Interface mutations in a nanobody designed against a DUF2750 domain-containing protein

A surface that mixes carboxylates with exposed nonpolar groups asks a binder to cover the greasy parts without leaving charges buried and unpaired. The site on the DUF2750 domain-containing protein from the Vibrio harveyi group posed this problem across its strands, loops and helical segments. All structures and outcomes described here were predicted by computation, and none was measured in an experiment.

Target sequence: MIHNEQDFRDWLDAQLSEDIPERIIAFNINIYESPFLIEIVGSEEFDLDNEDWACNEDWLPKKRQIEVSESLFGSSWQTAEQTLCQFTKQYVNSCCSISQKALSNKSLSIGFVDGNLNIVKHT

Starting nanobody: QVQLVESGGGLVQPGGSLRLSCAASGFTGDFRGMNWYRQVPGQGLEWVTSIFLEDLTFYADSVKGRFTVSRDNPKSTVSLQMNSLKPEDTGVYYCMAYSSDRRKGKHWGQGTQVTVSS

The two are predicted to dock like this:
């Protein structure tokens, strides 16, 4: 379960440390509100103007979903999205070797499965 | 073209059981997750349970241990077994699936009435 930013970072490191096909050029982190959980999926496609690529499941990690503590949800789904989006931005901007290797020349987004997409990194 | 149809609602005494079904059609693949919500009289819409891929299930605290959600993928049907029903479980039960197209949002069924009364 993810209780804080370090747990979120550790989770992403674990997912991105798996064997990922070179054809995967973008990742999307889906947020579910009820229950509060996240997952990451990989896509062979990416488009800044059309979010359809974010529904692609061209790569899936072994344990794709993880629960997030309700303490991170805050007062609203908007607060929860802002918190997780900030964690994702910090992860991308870190000097972590796994992040740098796995995300080199690739895109990353995060958002609720039924909401707008937040593109955190794009090529 | 995605359609969800709930069935199995009815009148039952406290402590009784009901089994709801949600039949899905028009999906071009496996749905990402199927959810049950309920509209309780005088209250807002309340999440009840979810079932995700590989039968990963989650329950609201108010129904945990009494309700069981299950999936029959060959039939594109999700079932909700409701045991030890209480008057506060009375409401209209809806199933919901997330669209495979994010722009289309959520698909909702029309609902089925559950009434728990002596």
């Amino acid at each position: 379960m993810i209780h804080n930013e370090q747990d979120f970072r550790d989770w992403l490191d674990a997912q991105l440390s798996e064997d990922i096909p070179e054809r995967i050029i973008a990742f999307n982190i889906n947020i579910y509100e009820s229950p509060f959980l996240i997952e990451i999926v990989g896509s062979e496609e990416f488009d800044l103007d059309n979010e359809d690529w974010a529904c692609n499941e061209d790569w899936l990690p072994k344990k794709r979903q993880i629960e997030v503590s309700e303490s991170l949800f805050g007062s609203s789904w908007q607060t929860a999205e802002q918190t997780l989006c900030q964690f994702t931005k910090q992860y991308v901007n870190s000097c972590c070797s796994i992040s740098q290797k796995a995300l080199s020349n690739k895109s990353l987004s995060i958002g609720f499965v039924d909401g707008n997409l937040n593109i955190v990194k794009h090529t | 073209q995605v359609q969800l149809v709930e069935s199995g609602g009815g009148l039952v005494q406290p402590g009784g059981s009901l089994r709801l079904s949600c039949a899905a059609s028009g999906f071009t693949g496996d749905f990402r997750g199927m959810n049950w919500y309920r509209q309780v009289p005088g209250q807002g819409l309340e999440w009840v349970t979810s079932i995700f891929l590989e039968d990963l299930t989650f329950y609201a605290d108010s129904v945990k241990g009494r309700f069981t959600v299950s999936r029959d993928n060959p039939k594109s049907t999700v079932s909700l077994q409701m045991n030890s029903l209480k008057p506060e479980d009375t409401g209209v039960y809806y199933c919901m699936a997330y669209s495979s197209d994010r722009r289309k949002g959520k698909h909702w069924g029309q609902g089925t009435q559950v009434t728990v009364s002596s």

Residues were numbered sequentially along each chain, not by an antibody scheme. Each design was compared with its parent, the best design up to that point.

With Lys106 to Tyr installed in CDR3, the nanobody was predicted to be an inferior binder. The lysine had rested against target Asp114 and formed a salt bridge with it, whereas the mutant could not be placed reliably. A neutral ring cannot supply that charge pairing, which probably explained the loss. Lys106 was kept.

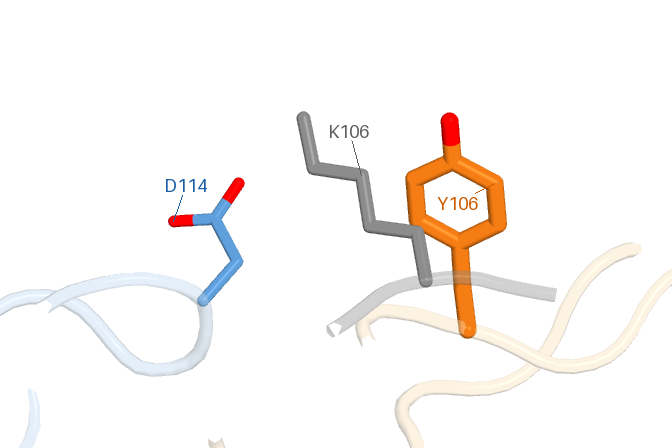
Lys106 to Tyr beside target Asp114, with the old side chain in gray, the new one in orange and the target residue in blue. In every panel, a dashed line is a polar contact in that particular model; the text goes by what most predictions agree on, which may be fewer bonds.

As long as it carried Tyr98 to Gln, the binder was expected to fall far short of the parent. This CDR3 tyrosine had lain against target Tyr32, Val113 and Asp114. No dependable binding geometry emerged with glutamine, whose small polar amide presumably could not replace a broad aromatic face. The mutation was dropped.

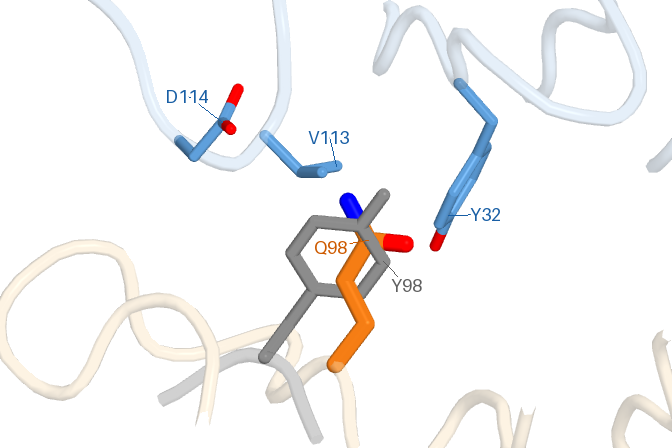
Tyr98 to Gln, with target Tyr32, Val113 and Asp114.

In silico, Arg102 to Val in CDR3 raised affinity, and this design became the parent. The arginine had touched target Cys55 and Val113 and hydrogen bonded to Asn30 and the backbone of Phe112 and Gly115; valine only grazed Asp52 and Cys55. However, binder Arg103 now reached the target's Phe112 backbone, lay against Glu51, and exchanged its salt bridge with Asp52 for a hydrogen bond from its own backbone. Binder Asp101 also no longer sat close to the like charge of target Asp52. The gain therefore seemed to come from a rearranged loop more than from the valine's own contacts.

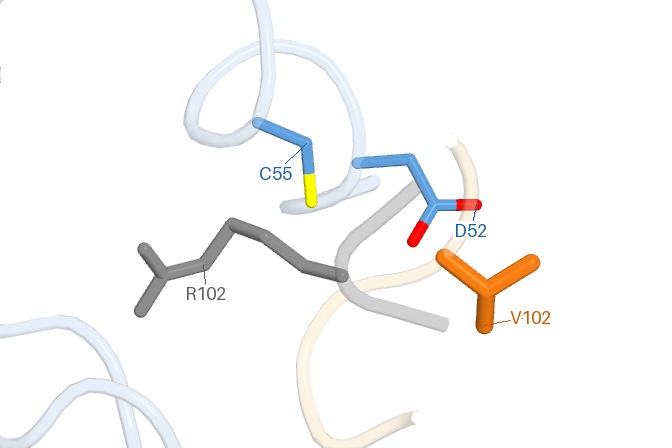
Arg102 to Val near target Asp52 and Cys55, with the old binder superimposed on the new pose.

Asp101 to Trp seemed to leave predicted affinity about where it was. Both side chains merely brushed target Asp52 and Cys55, although binder Lys104 picked up a contact with target Asn116. Tolerance of so different a residue suggested that this CDR3 position lay at the margin of the interface. The parent was retained.

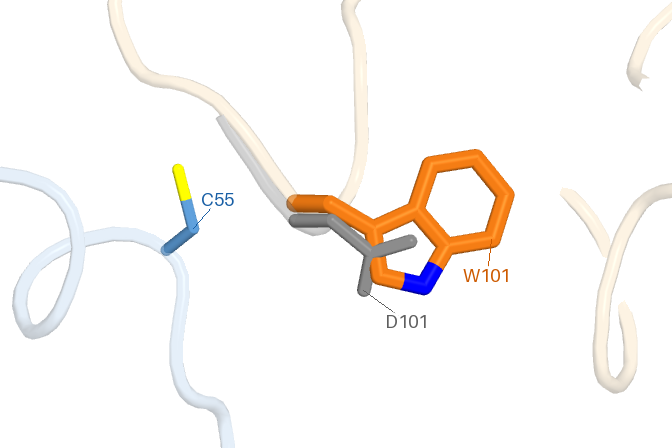
Asp101 to Trp, with target Cys55.

Tyr98 to Arg made computed binding far weaker and was discarded. In the parent, the ring had covered target Tyr32 and Val113, and the mutant had no trustworthy placement. Despite the acidic residues nearby, a flexible cation appeared to be a poor match for this largely nonpolar patch.

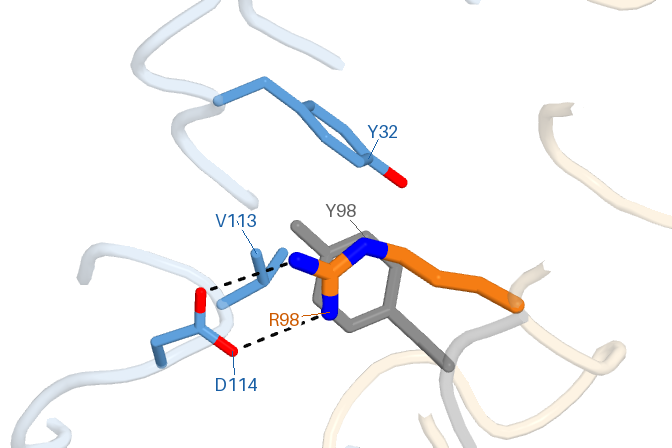
Tyr98 to Arg, with target Tyr32, Val113 and Asp114.

With Ser100 to Arg in place, the design was modelled as a superior binder and became the parent. The short CDR3 serine had scarcely reached target Cys55, while arginine formed a salt bridge with target Glu57. Binder Lys104 also met target Asn116, but that contact had brought no evident benefit with Trp101, so the new charge pair was the likelier cause.

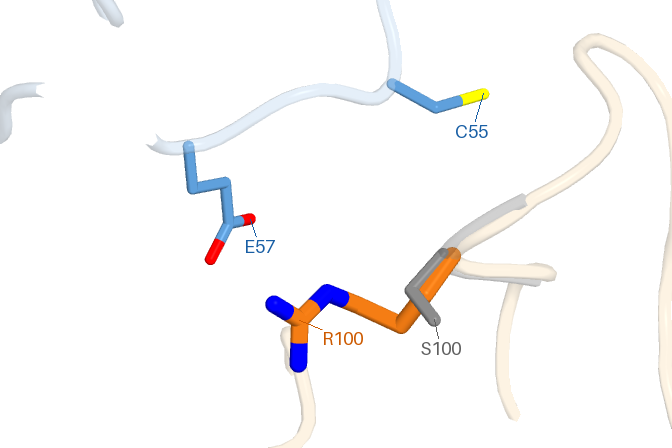
Ser100 to Arg, with target Cys55 and Glu57.

When Phe52 to Met, Leu56 to Gln and Phe58 to Leu were included together in CDR2, the binder was predicted to underperform the parent by a wide margin. Both phenylalanines had covered target Pro35 and Leu37, with Phe52 also meeting target Tyr32 and Gln65, and Phe58 meeting target Glu67. Leu56 had only skimmed target Gln65. The mutant could not be positioned with confidence. Loss of aromatic packing was a plausible cause, but no single mutation could be blamed, and none was kept.

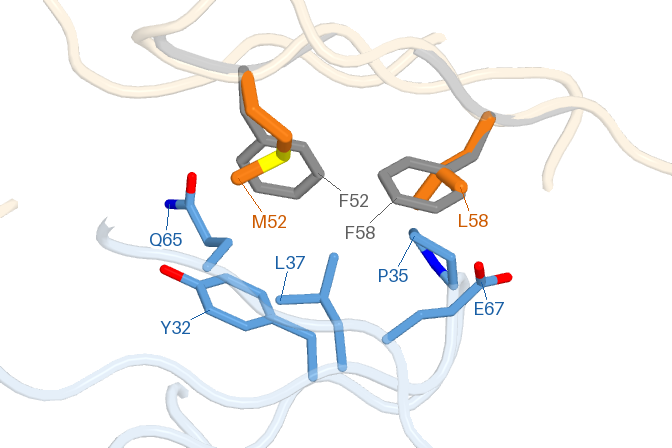
Phe52 to Met and Phe58 to Leu, overlaid on the parent's pose near target Tyr32, Pro35, Leu37, Gln65 and Glu67.

In silico, the combination of Gly33 to Leu in CDR1 with Leu56 to Asp and Phe58 to Trp in CDR2 raised affinity, and all three were carried forward. Where glycine had made no lasting contact, Leu33 lay against target Tyr32 and Pro35. Asp56 formed a salt bridge with target Lys63 and a hydrogen bond with Gln65. Trp58 preserved the packing on target Pro35, Leu37 and Glu67 and added a hydrogen bond to Glu67, which an indole can donate and a phenyl ring cannot. Binder Ser50 also met target Pro35, while binder Phe52 left target Tyr32 and Leu37. Each mutation's share of the gain remained unresolved.

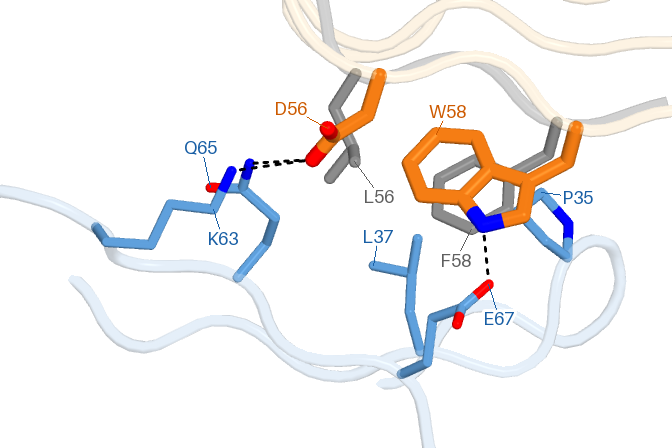
Phe58 to Trp and Leu56 to Asp, with target Pro35, Leu37, Lys63, Gln65 and Glu67.

Arg103 to Gly appeared to leave modelled affinity far lower and was rejected. By this stage, the CDR3 arginine lay against target Glu51, Val113 and Leu117 and hydrogen bonded to Asn30, Asp52 and the backbone of Gly111, Phe112 and Gly115. Glycine held no persistent contact. The bridge from binder Arg100 to target Glu57 also vanished, as did the packing of framework Trp47 on target Ser34 and Pro35, suggesting that Arg103 helped to seat the whole nanobody.

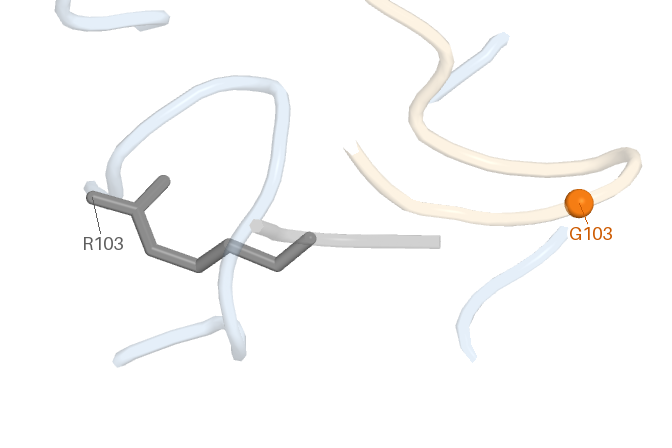
Arg103 to Gly, with the old binder superimposed on the new pose.

Asn35 to Thr in CDR1 made predicted binding weaker, so asparagine stayed. Either residue made only glancing contact with target Ser34. Elsewhere, binder Trp47 and Ser50 left target Pro35 and binder Arg103 left target Val113, while Ser50 gained a hydrogen bond to the target's Ser34 backbone and binder Phe52 regained target Tyr32 and Leu37. These mixed changes did not clearly explain the result.

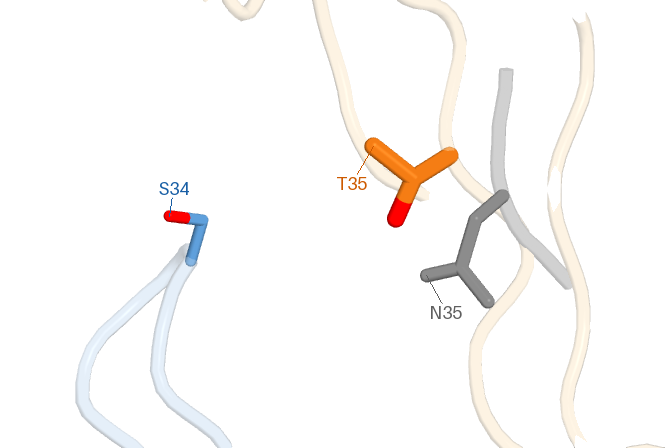
Asn35 to Thr, with target Ser34.

With Leu33 to Lys installed, the design was computed to be a far inferior binder and was set aside. Lysine still touched target Tyr32 and hydrogen bonded to the Ser34 backbone, but it gave up leucine's contact with Pro35. Binder Asp56 lost its bonds to target Lys63 and Gln65, and binder Arg32 came near the like charge of target Arg64. A charge on this nonpolar patch may have disturbed the surrounding fit.

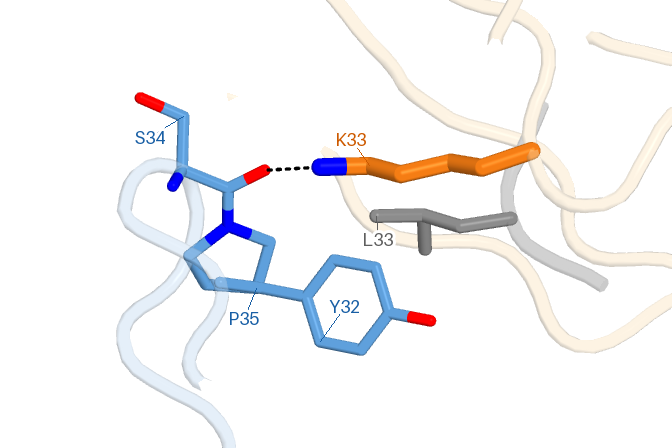
Leu33 to Lys, with target Tyr32, Ser34 and Pro35.

As long as Trp58 to Asp was included, the binder was expected to trail the parent badly. The indole had spanned target Pro35, Leu37 and Glu67 and hydrogen bonded to the glutamate; the mutant yielded no reliable complex. Aspartate probably both removed the packing surface and set a negative charge near target Glu67. Trp58 was retained.

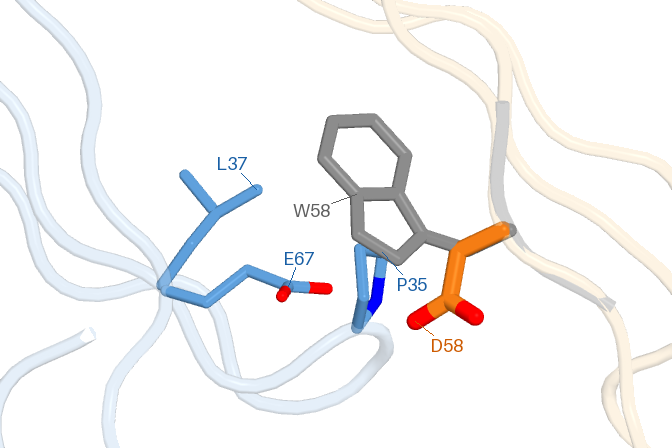
Trp58 to Asp, overlaid on the parent's pose near target Pro35, Leu37 and Glu67.

In silico, Tyr98 to Leu lowered affinity sharply, and the parent stood. Leucine kept the contact with target Val113 but not with Tyr32. Binder Arg32 and Phe52 picked up that target tyrosine, yet binder Leu33 and Ser50 lost target Pro35, and binder Asp56 lost its bridge to target Lys63. Taken with the glutamine and arginine designs, this suggested that position 98 needed the reach and flat shape of a ring, and that hydrophobicity alone was insufficient.

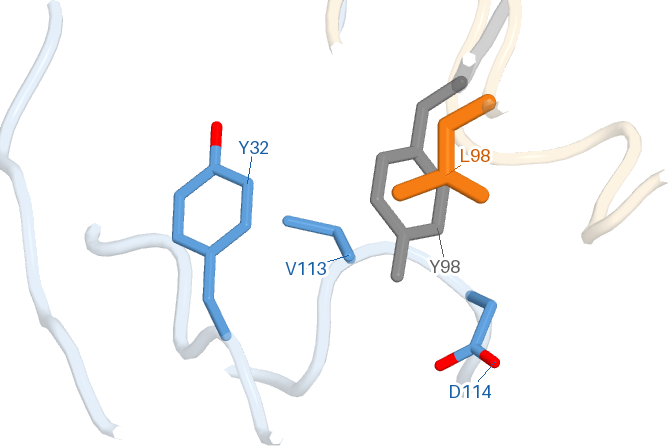
Tyr98 to Leu, with target Tyr32, Val113 and Asp114.

Phe52 to Leu seemed to leave computed affinity lower and was not adopted. In this parent, the ring lay against target Arg64 and Gln65, and leucine reached only Gln65. Binder Arg32 approached the like charge of target Arg64, binder Leu33 lost target Pro35, and binder Asp56 lost its hydrogen bond to target Gln65. The larger ring may have supported these neighbouring contacts.

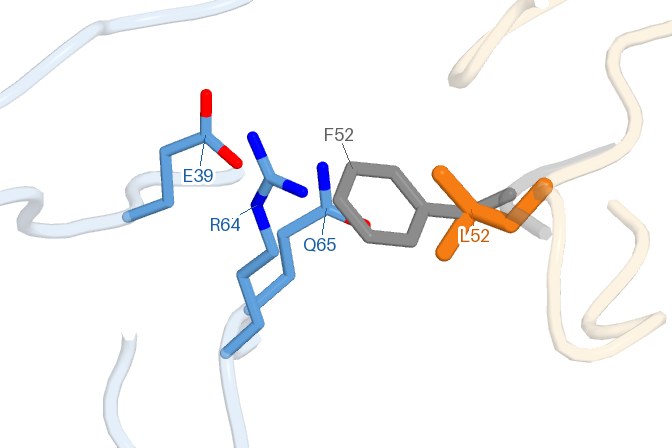
Phe52 to Leu, with target Glu39, Arg64 and Gln65.

Lys104 to Thr in CDR3 made modelled binding weaker, and lysine was kept. It had formed a salt bridge with target Glu51, run along Asp114, Gly115 and Asn116, and hydrogen bonded to Asn116. Threonine hardly reached target Asp114 and Gly115, and binder Arg103 lost target Val113. Both length and positive charge probably mattered here.

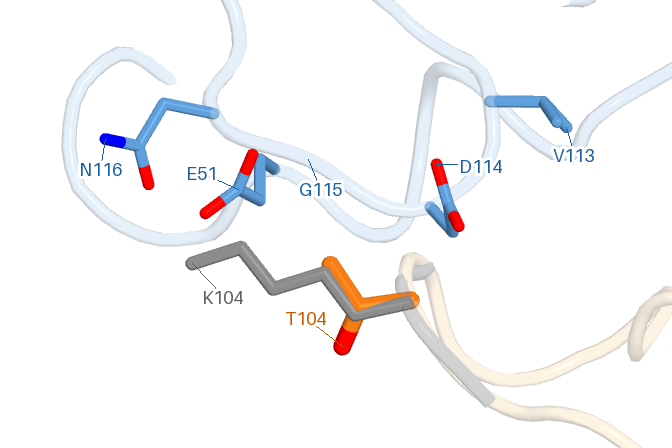
Lys104 to Thr, with target Glu51, Val113, Asp114, Gly115 and Asn116.

The best design overall carried Gly33 to Leu, Leu56 to Asp, Phe58 to Trp, Ser100 to Arg and Arg102 to Val. It was predicted to bind far better than the starting nanobody, and its interface was modelled with confidence.

Final nanobody: QVQLVESGGGLVQPGGSLRLSCAASGFTGDFRLMNWYRQVPGQGLEWVTSIFLEDDTWYADSVKGRFTVSRDNPKSTVSLQMNSLKPEDTGVYYCMAYSRDVRKGKHWGQGTQVTVSS

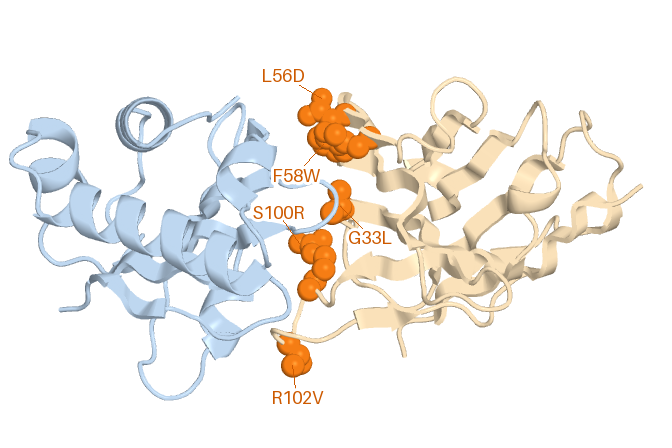
The whole final complex, with the target in pale blue, the binder in pale orange and the side chains that differ from the start as orange spheres.

The predictions favored a binder that covered the target's nonpolar groups with broad side chains: Tyr98 over target Tyr32 and Val113, and an aromatic residue at position 58 over target Pro35 and Leu37. Leucine was preferred to lysine at binder position 33, and phenylalanine to leucine at position 52. In CDR3, they favored long cationic residues with specific partners: Arg103 at the target backbone around Phe112, and Arg100, Lys104 and Lys106 at target Glu57, Glu51 and Asp114, respectively. Binder Asp56 complemented target Lys63, although its benefit was never isolated.

Positive charge was not favored everywhere, since valine surpassed arginine at position 102 and cations fared very poorly at positions 33 and 98. The predictions also argued against replacing the interface rings with smaller side chains, placing an acid opposite target Glu67, shortening binder Arg103 or Lys104, or exchanging binder Asn35 for threonine despite its marginal contact.